# Reshaping a nanobody against a FimD/PapC C-terminal domain

The starting design is a 126-residue nanobody (VHH) that sits against the strands and nearby loops of a FimD/PapC C-terminal domain-containing protein from Gammaproteobacteria. All structures are computed, and every verdict on binding comes from a prediction of the interface, not a measurement.

Target sequence: MKFETDQRRPFQLRAQRADGAPLPFGAEVKDENDRSVGFVGQASVLYLRAEQPPTALTVQLRDGRCHIAKPTLALDASPGVCR

Starting nanobody: QVQLQESGGGLVQAGGSLRLSCAASGSISSFSFVGWYRQAPGKEREFVAGIPFGVITDYADSVKGRFTISRDNAKNTVYLQMNSLKPEDTAVYYCAVLGSNSFGNLGTLSGPGAYWGQGTQVTVSS

Here is the predicted structure of the unmutated complex.
Amino acid sequence: MKFETDQRRPFQLRAQRADGAPLPFGAEVKDENDRSVGFVGQASVLYLRAEQPPTALTVQLRDGRCHIAKPTLALDASPGVCR
Amino acid sequence: QVQLQESGGGLVQAGGSLRLSCAASGSISSFSFVGWYRQAPGKEREFVAGIPFGVITDYADSVKGRFTISRDNAKNTVYLQMNSLKPEDTAVYYCAVLGSNSFGNLGTLSGPGAYWGQGTQVTVSS
């Protein structure tokens, strides 16, 4: 077995729930085509990898999901709001 | 199917260091996540350190600055360097992975694409 090089592009952003709370650590993140593109890490930083910049994100929560429309994929931008 | 084997655990005095190793084998050619979790007696298993997508490192607050996760692609192995160990670090440490197309919650790391090692005991004496 060998590790393959991931050829998808990396993206990161800060995000929060609509009430300002952090997203739950470990939650799966999907793009606008329902493809898994990443995870919620510590401090509500989303770690993403995708062939193209996602235009929308859906965070999978224990009891549902929330959406981030038109995310700015940069750590120094205002946090994305997951509604 | 992936098989994971941890090694490097043991007994160490507080302030000491250990390096854990996790050798991976099996049919999965890549991982979307590889990481270390630990479980102390009577407590829930908790995230320690991880490498989402093989290049980004993330750490639990309780170990930041003391633990370093790394990988050696040539050896198909992931390491956890643990420095400045405290009695509170005493636990069974597990290596875990998610396959490239398998996703679940990283906090629980469950589901058909999640694989766990057998665990290695780390005991830090005062």

Numbering is sequential along each chain, not by an antibody scheme.

In the binder's CDR2, F53 lies against target G38, F39, L48 and R49, I56 meets target Y47, and D58 hydrogen-bonds to the backbone of target Q42. In CDR3, F103 touches target S36 and N105 touches target G26. Binder L106 rests on target G26 and F39, sharing a backbone-to-backbone hydrogen bond with that glycine. Framework F47 covers target F25, while CDR1 and framework R71 reach the target's N-terminus.

Each candidate is made from, and compared with, the best design so far, called the template.

## CDR2 and the strands around target Y47

The substitution I56→W is one way of writing an isoleucine-to-tryptophan change, and all substitutions in this notation are in the binder.

The first candidate, I56→Y in CDR2, ranks far better and becomes the template. Where isoleucine meets only target Y47, tyrosine also lies against target P10 and Q12 and hydrogen-bonds to the backbone of target F11 and L48. A larger ring with a polar tip probably helps by bridging these strands. The pose shifts, and binder D58 gains a hydrogen bond to target Y47.

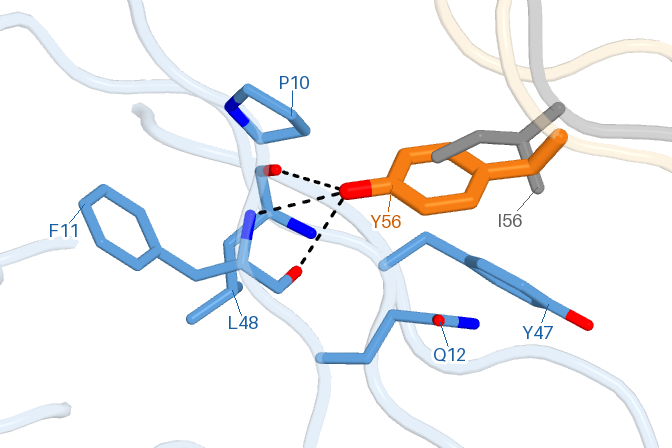
I56→Y beside target P10, F11, Q12, Y47 and L48, with the old side chain gray, the new one orange and target residues blue. In every panel, a dashed line is a polar contact in that particular model; the text follows the consensus of the predictions, so the two can differ.

## Contacts at target G26, S36 and Q42

Combining N105→K and L106→R in CDR3 is predicted to destabilize the complex severely. In the template, both positions touch target G26, and the leucine also reaches target F25 and F39. The candidate cannot be placed reliably. Long, charged side chains may suit this nonpolar patch poorly, though their separate effects are unknown.

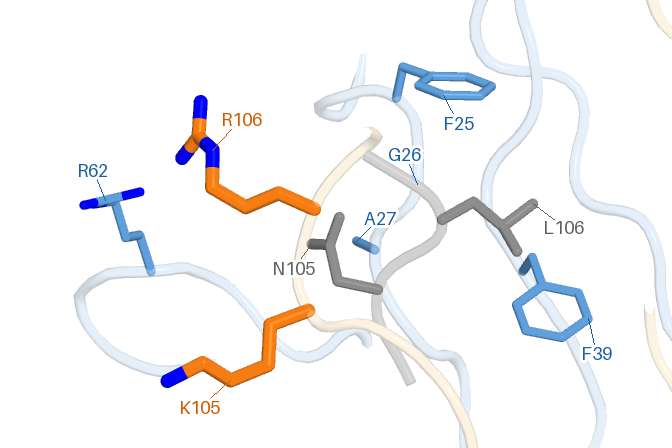
N105→K and L106→R laid onto the template's pose, near target F25, G26, F39 and R62.

With D58→N in CDR2 and F103→Y in CDR3, the candidate is a much poorer predicted binder. Position 58 loses its hydrogen bonds to target Q42 and Y47. Binder F103 spreads over target E28 and S36 through F39, whereas tyrosine only grazes E28 and S36. The pose also shifts, so two conservative substitutions together can unsettle much of an interface.

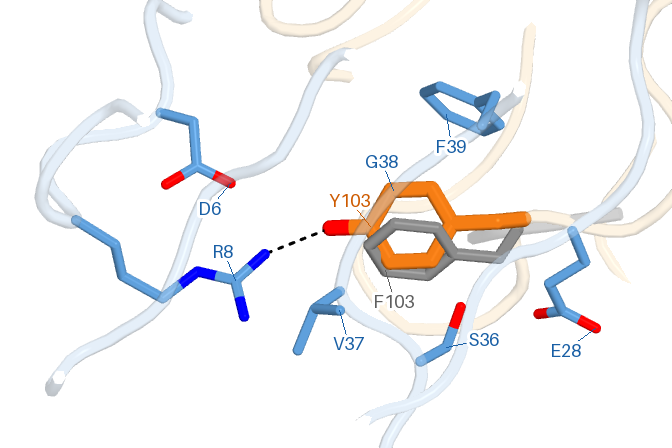
F103→Y with target E28 and the stretch from S36 to F39.

N105→S, alone in CDR3, ranks far worse. Serine trades asparagine's packing against target G26 for a hydrogen bond to its backbone, but the pose moves and binder F103 leaves target V37. The new bond apparently does not make up for the disturbed fit.

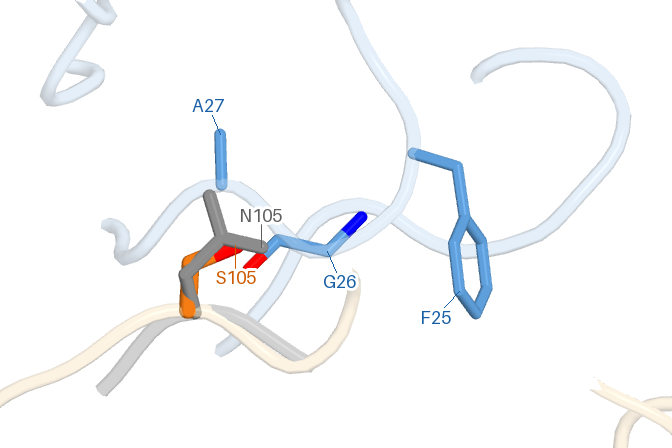
N105→S beside target F25, G26 and A27.

## The face around target F39 and Y47

The pair S32→I in CDR1 and P52→Y in CDR2 is predicted to improve binding, and both enter the template. Serine only brushes target F39, while isoleucine settles against its ring. Tyrosine keeps proline's contact with target Y47. More nonpolar surface against these aromatic residues plausibly helps, but neither substitution can be credited alone.

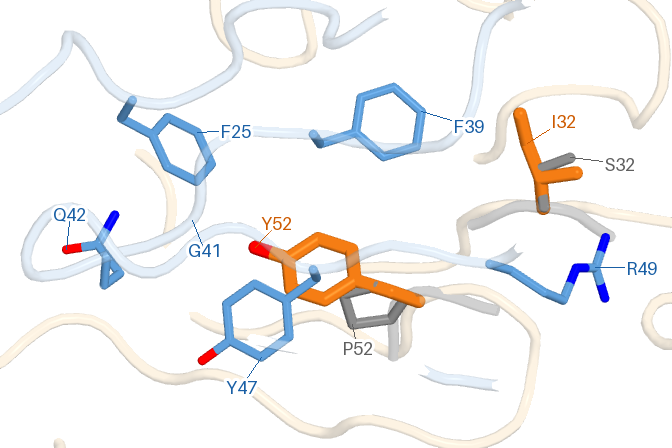
S32→I and P52→Y with target F39, Y47 and their neighbors.

Y56→W in CDR2 with G104→T in CDR3 gives a better predicted binder, which becomes the template. Tryptophan keeps the contacts with target P10, Q12 and Y47, adds packing against target F11 and L48, and hydrogen-bonds to Q12 in place of the F11 backbone. Position 104 only skims target G26, E28 and F39, before and after. The broader ring is the likelier contributor, although the pair does not isolate it.

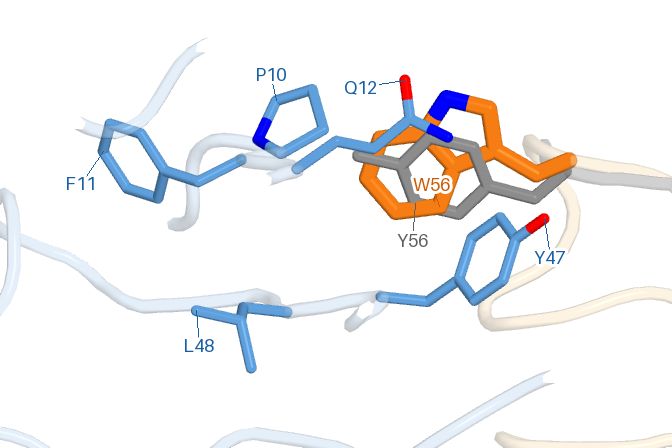
Y56→W among target P10, F11, Q12, Y47 and L48.

Making W56→R in CDR2 and F103→M in CDR3 is predicted to impair binding greatly. Arginine still hydrogen-bonds to target Q12 and touches target Y47, but gives up target P10, F11 and L48. Methionine loses target V37 and G38. Flexible chains seem to cover these surfaces less fully than flat rings do.

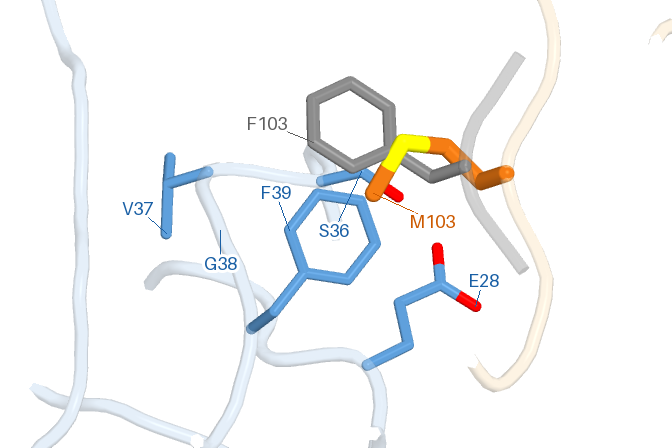
F103→M against target E28 and S36 through F39.

The candidate carrying F53→R in CDR2 and F103→Y in CDR3 ranks much worse and has no dependable pose. In the template, both phenylalanines lie over target G38 and F39. Arginine would bring positive charge near target R49, and tyrosine would add a hydroxyl to a packed surface. Either could be responsible.

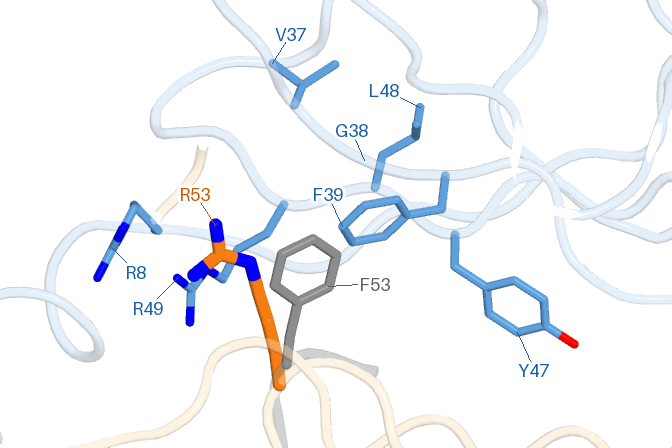
F53→R laid onto the template's pose, near target R8, G38, F39, L48 and R49.

## CDR3 at target F25 and G26

Together, S29→G in CDR1 and L106→E in CDR3 are predicted to destabilize the complex strongly. Position 29 makes no lasting target contact in either form. Glutamate loses leucine's packing and its backbone bond to target G26, and merely grazes target L23, P24 and F25. In the shifted pose, binder D58 also leaves target Q42. The cost of burying a charge between aromatic rings is a likely cause.

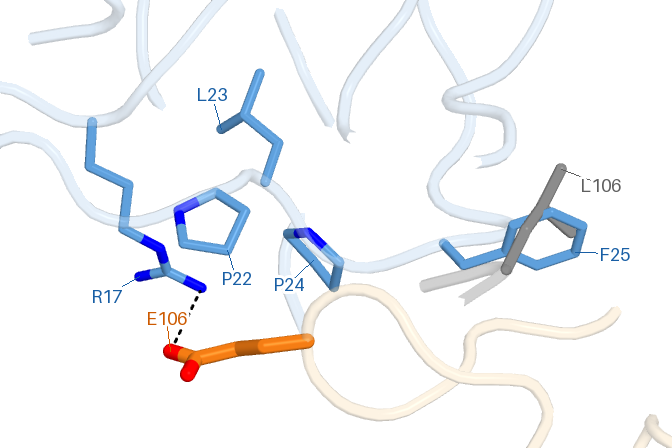
L106→E near target L23, P24 and F25, with the old binder laid onto the new pose.

N105→S, now tried on the updated template, again ranks far worse. Asparagine touches target G26, while the serine candidate finds no reliable placement. That modest contact does not explain so large an effect, and asparagine may also help shape CDR3.

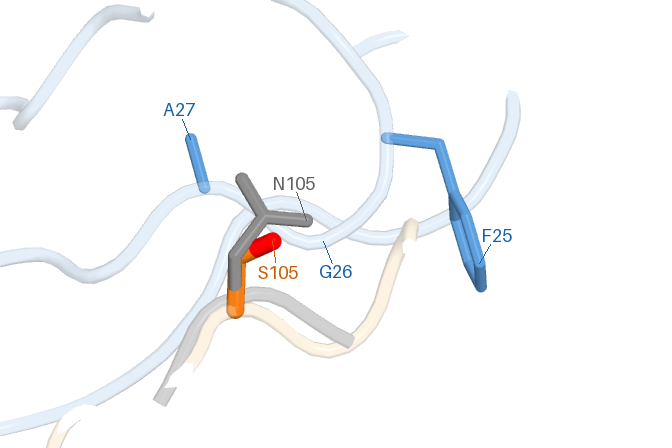
N105→S with target F25, G26 and A27.

Pairing W56→I in CDR2 with N105→D in CDR3 yields a far poorer predicted binder. Isoleucine retains only target Y47 from tryptophan's broad footprint. In a shifted pose, aspartate exchanges the contact with target G26 for a salt bridge to target R62. That attraction seems too little to offset the lost packing.

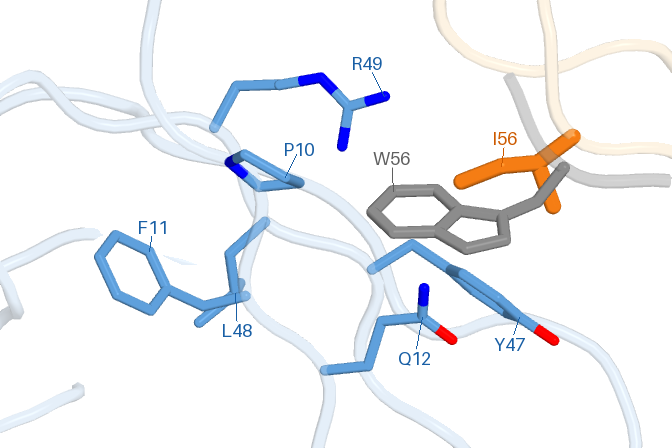
W56→I beside target P10, F11, Q12, Y47 and L48.

Two CDR3 substitutions, N105→L and G107→R, are predicted to impair binding sharply. Leucine still touches target G26. Arginine lies against target F25, which glycine only brushes, but also comes close to the like charge of target R62. Repulsion may contribute, as may binder W56 losing its hydrogen bond to target Q12 and its contact with target L48.

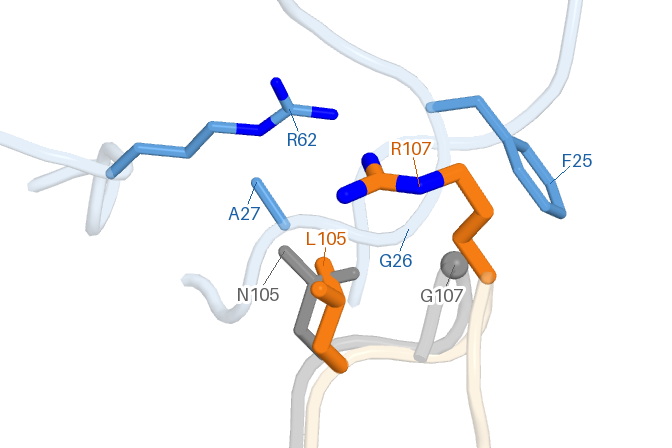
N105→L and G107→R near target F25, G26, A27 and R62.

On its own, L106→Y in CDR3 ranks far worse. Leucine fits against target F25, G26 and F39, whereas the tyrosine candidate has no trustworthy pose. A bulkier ring with a polar tip may not fit while the backbone stays bonded to target G26.

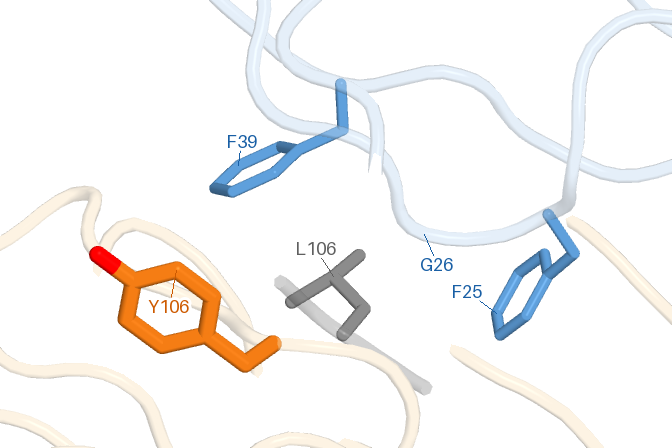
L106→Y laid onto the template's pose, with target F25, G26 and F39.

## The sites at target Q42, R49 and F25

D58→Q in CDR2 is predicted to destabilize the complex markedly. Glutamine keeps the hydrogen bond to the target Q42 backbone and even adds one to target Y47, a bond the present template lacks. Binder F103 loses target V37, but the local contacts do not explain the result.

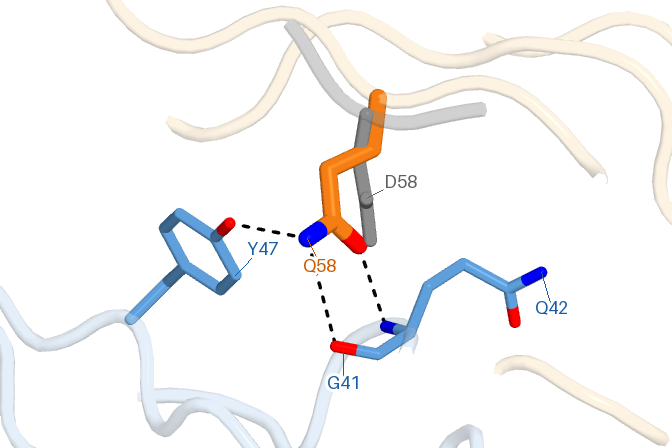
D58→Q beside target G41, Q42 and Y47.

Introducing S29→W in CDR1 and F53→W in CDR2 makes a much poorer predicted binder. Position 29 still has no steady partner. At 53, tryptophan reaches target V37 and hydrogen-bonds to the target Y47 backbone, while its own backbone bonds to target R49. It gives up phenylalanine's packing against target F39 and L48, which may matter more than the new bonds.

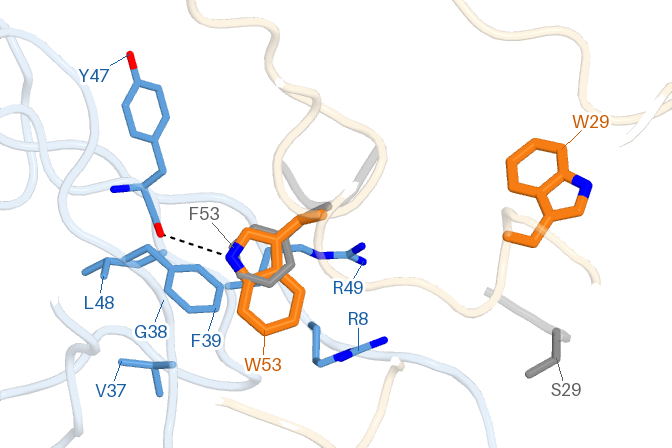
S29→W and F53→W, with target V37, G38, F39, Y47, L48 and R49.

S29→R in CDR1 combined with D58→E in CDR2 ranks worse. Arginine makes no consistent target contact. Glutamate preserves the charge and the bond to the target Q42 backbone, adding contact with target G41 and a hydrogen bond to target Y47. These contacts do not account for the decline, though aspartate's short reach and charge may work best together.

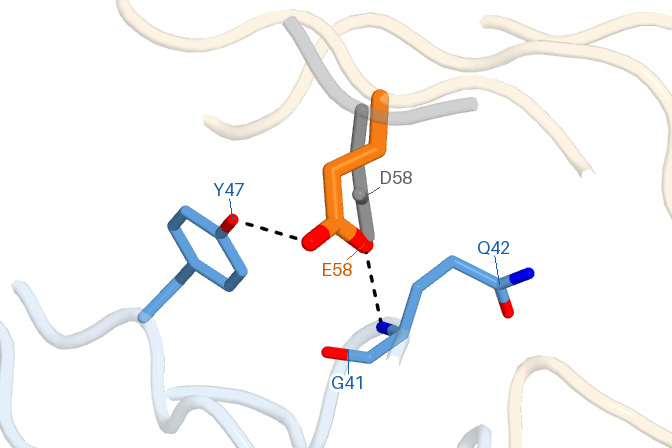
D58→E with target G41, Q42 and Y47.

The single substitution L106→N in CDR3 is predicted to impair binding severely, and the candidate's placement is uncertain. Asparagine is close to leucine in size but polar. This suggests that the site formed by target F25, G26 and F39 needs nonpolar character as well as a suitable shape.

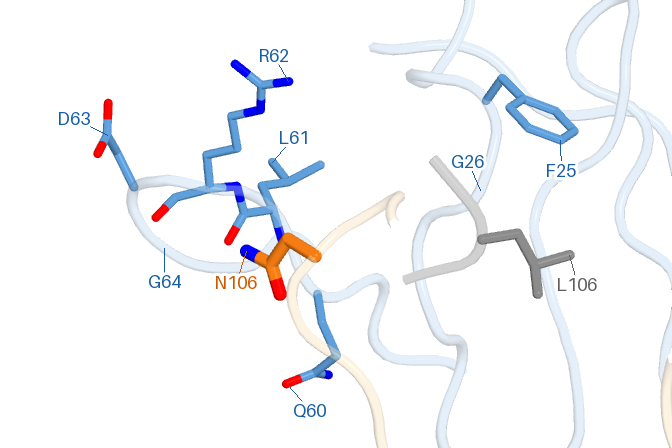
L106→N laid onto the template's pose, near target F25, G26 and Q60 through G64.

Tried alone, F53→W in CDR2 ranks worse. Tryptophan keeps target G38, F39 and R49, adds target R8 and V37, and hydrogen-bonds to the target Y47 backbone. However, it loses target L48, and binder F103 loses target V37, so the larger ring may crowd its neighbor. The penalty is smaller than when S29→W accompanies it, hinting that even a position without steady contacts can matter.

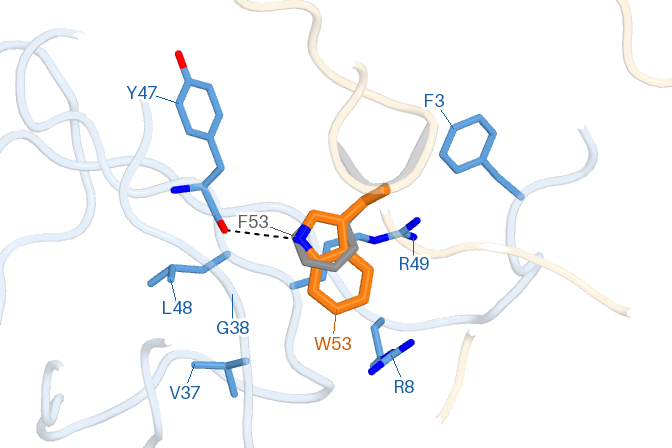
F53→W among target R8, V37, G38, Y47, L48 and R49.

F53→Y in CDR2 with T104→K in CDR3 is predicted to destabilize the complex greatly. Tyrosine holds target F39 and R49 but loses target G38 and L48, while lysine, like threonine, only skims the target. The pose shifts, taking binder I32 and L98 off target F39. The added hydroxyl, the new charge or both may disturb the fit around that ring.

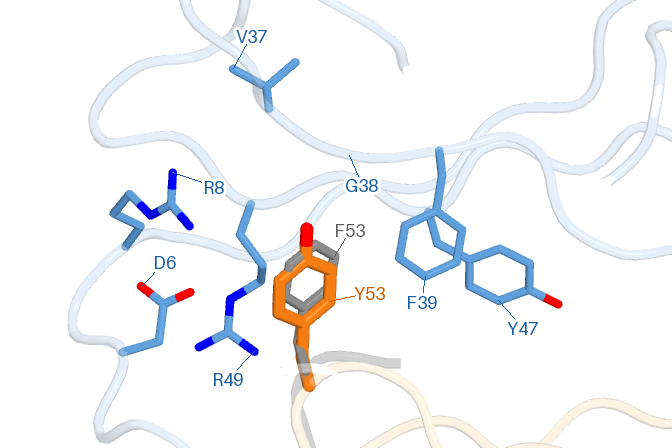
F53→Y near target R8, G38, F39, Y47 and R49.

## The whole interface

The best design overall is the template carrying S32→I, P52→Y, I56→W (by way of tyrosine) and G104→T. It ranks far better than the starting design, and its interface is predicted with confidence.

Final nanobody: QVQLQESGGGLVQAGGSLRLSCAASGSISSFIFVGWYRQAPGKEREFVAGIYFGVWTDYADSVKGRFTISRDNAKNTVYLQMNSLKPEDTAVYYCAVLGSNSFTNLGTLSGPGAYWGQGTQVTVSS

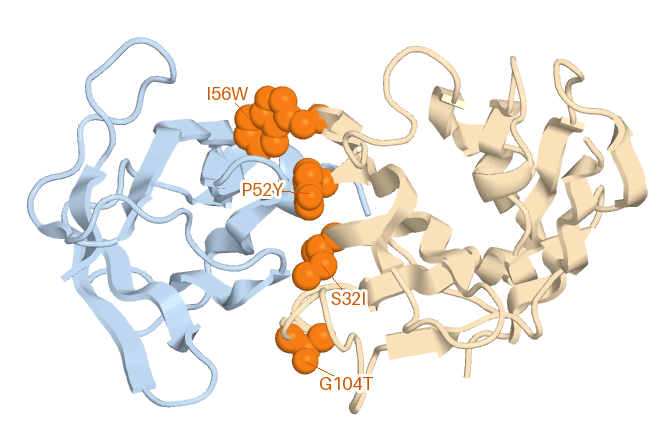
The final complex, with the target pale blue, the binder pale orange and side chains that differ from the start as orange spheres.

The predictions favor a large aromatic side chain that can donate a hydrogen bond at binder position 56, spanning target P10 through Q12, Y47 and L48. Around target F39, they favor a nonpolar cluster of binder I32, F53, L98, F103 and L106. Phenylalanine beats tryptophan at 53, while the evidence for phenylalanine at 103 comes only from paired substitutions. Binder I32 and Y52 are likewise supported as a pair, and T104 has no demonstrated benefit of its own.

At target F25 and G26, the predictions favor binder L106, with its aliphatic side chain and backbone hydrogen bond, next to N105. At target Q42, they favor the short, acidic binder D58, with framework F47 touching both patches.

They disfavor charged, polar or bulky replacements for binder L106, serine at 105 and longer side chains at 58. Paired substitutions also caution against positive charge near target R49 or R62. An extra hydrogen bond or salt bridge does not ensure a better predicted binder here: the favored candidates extend the packing while keeping these central contacts in place.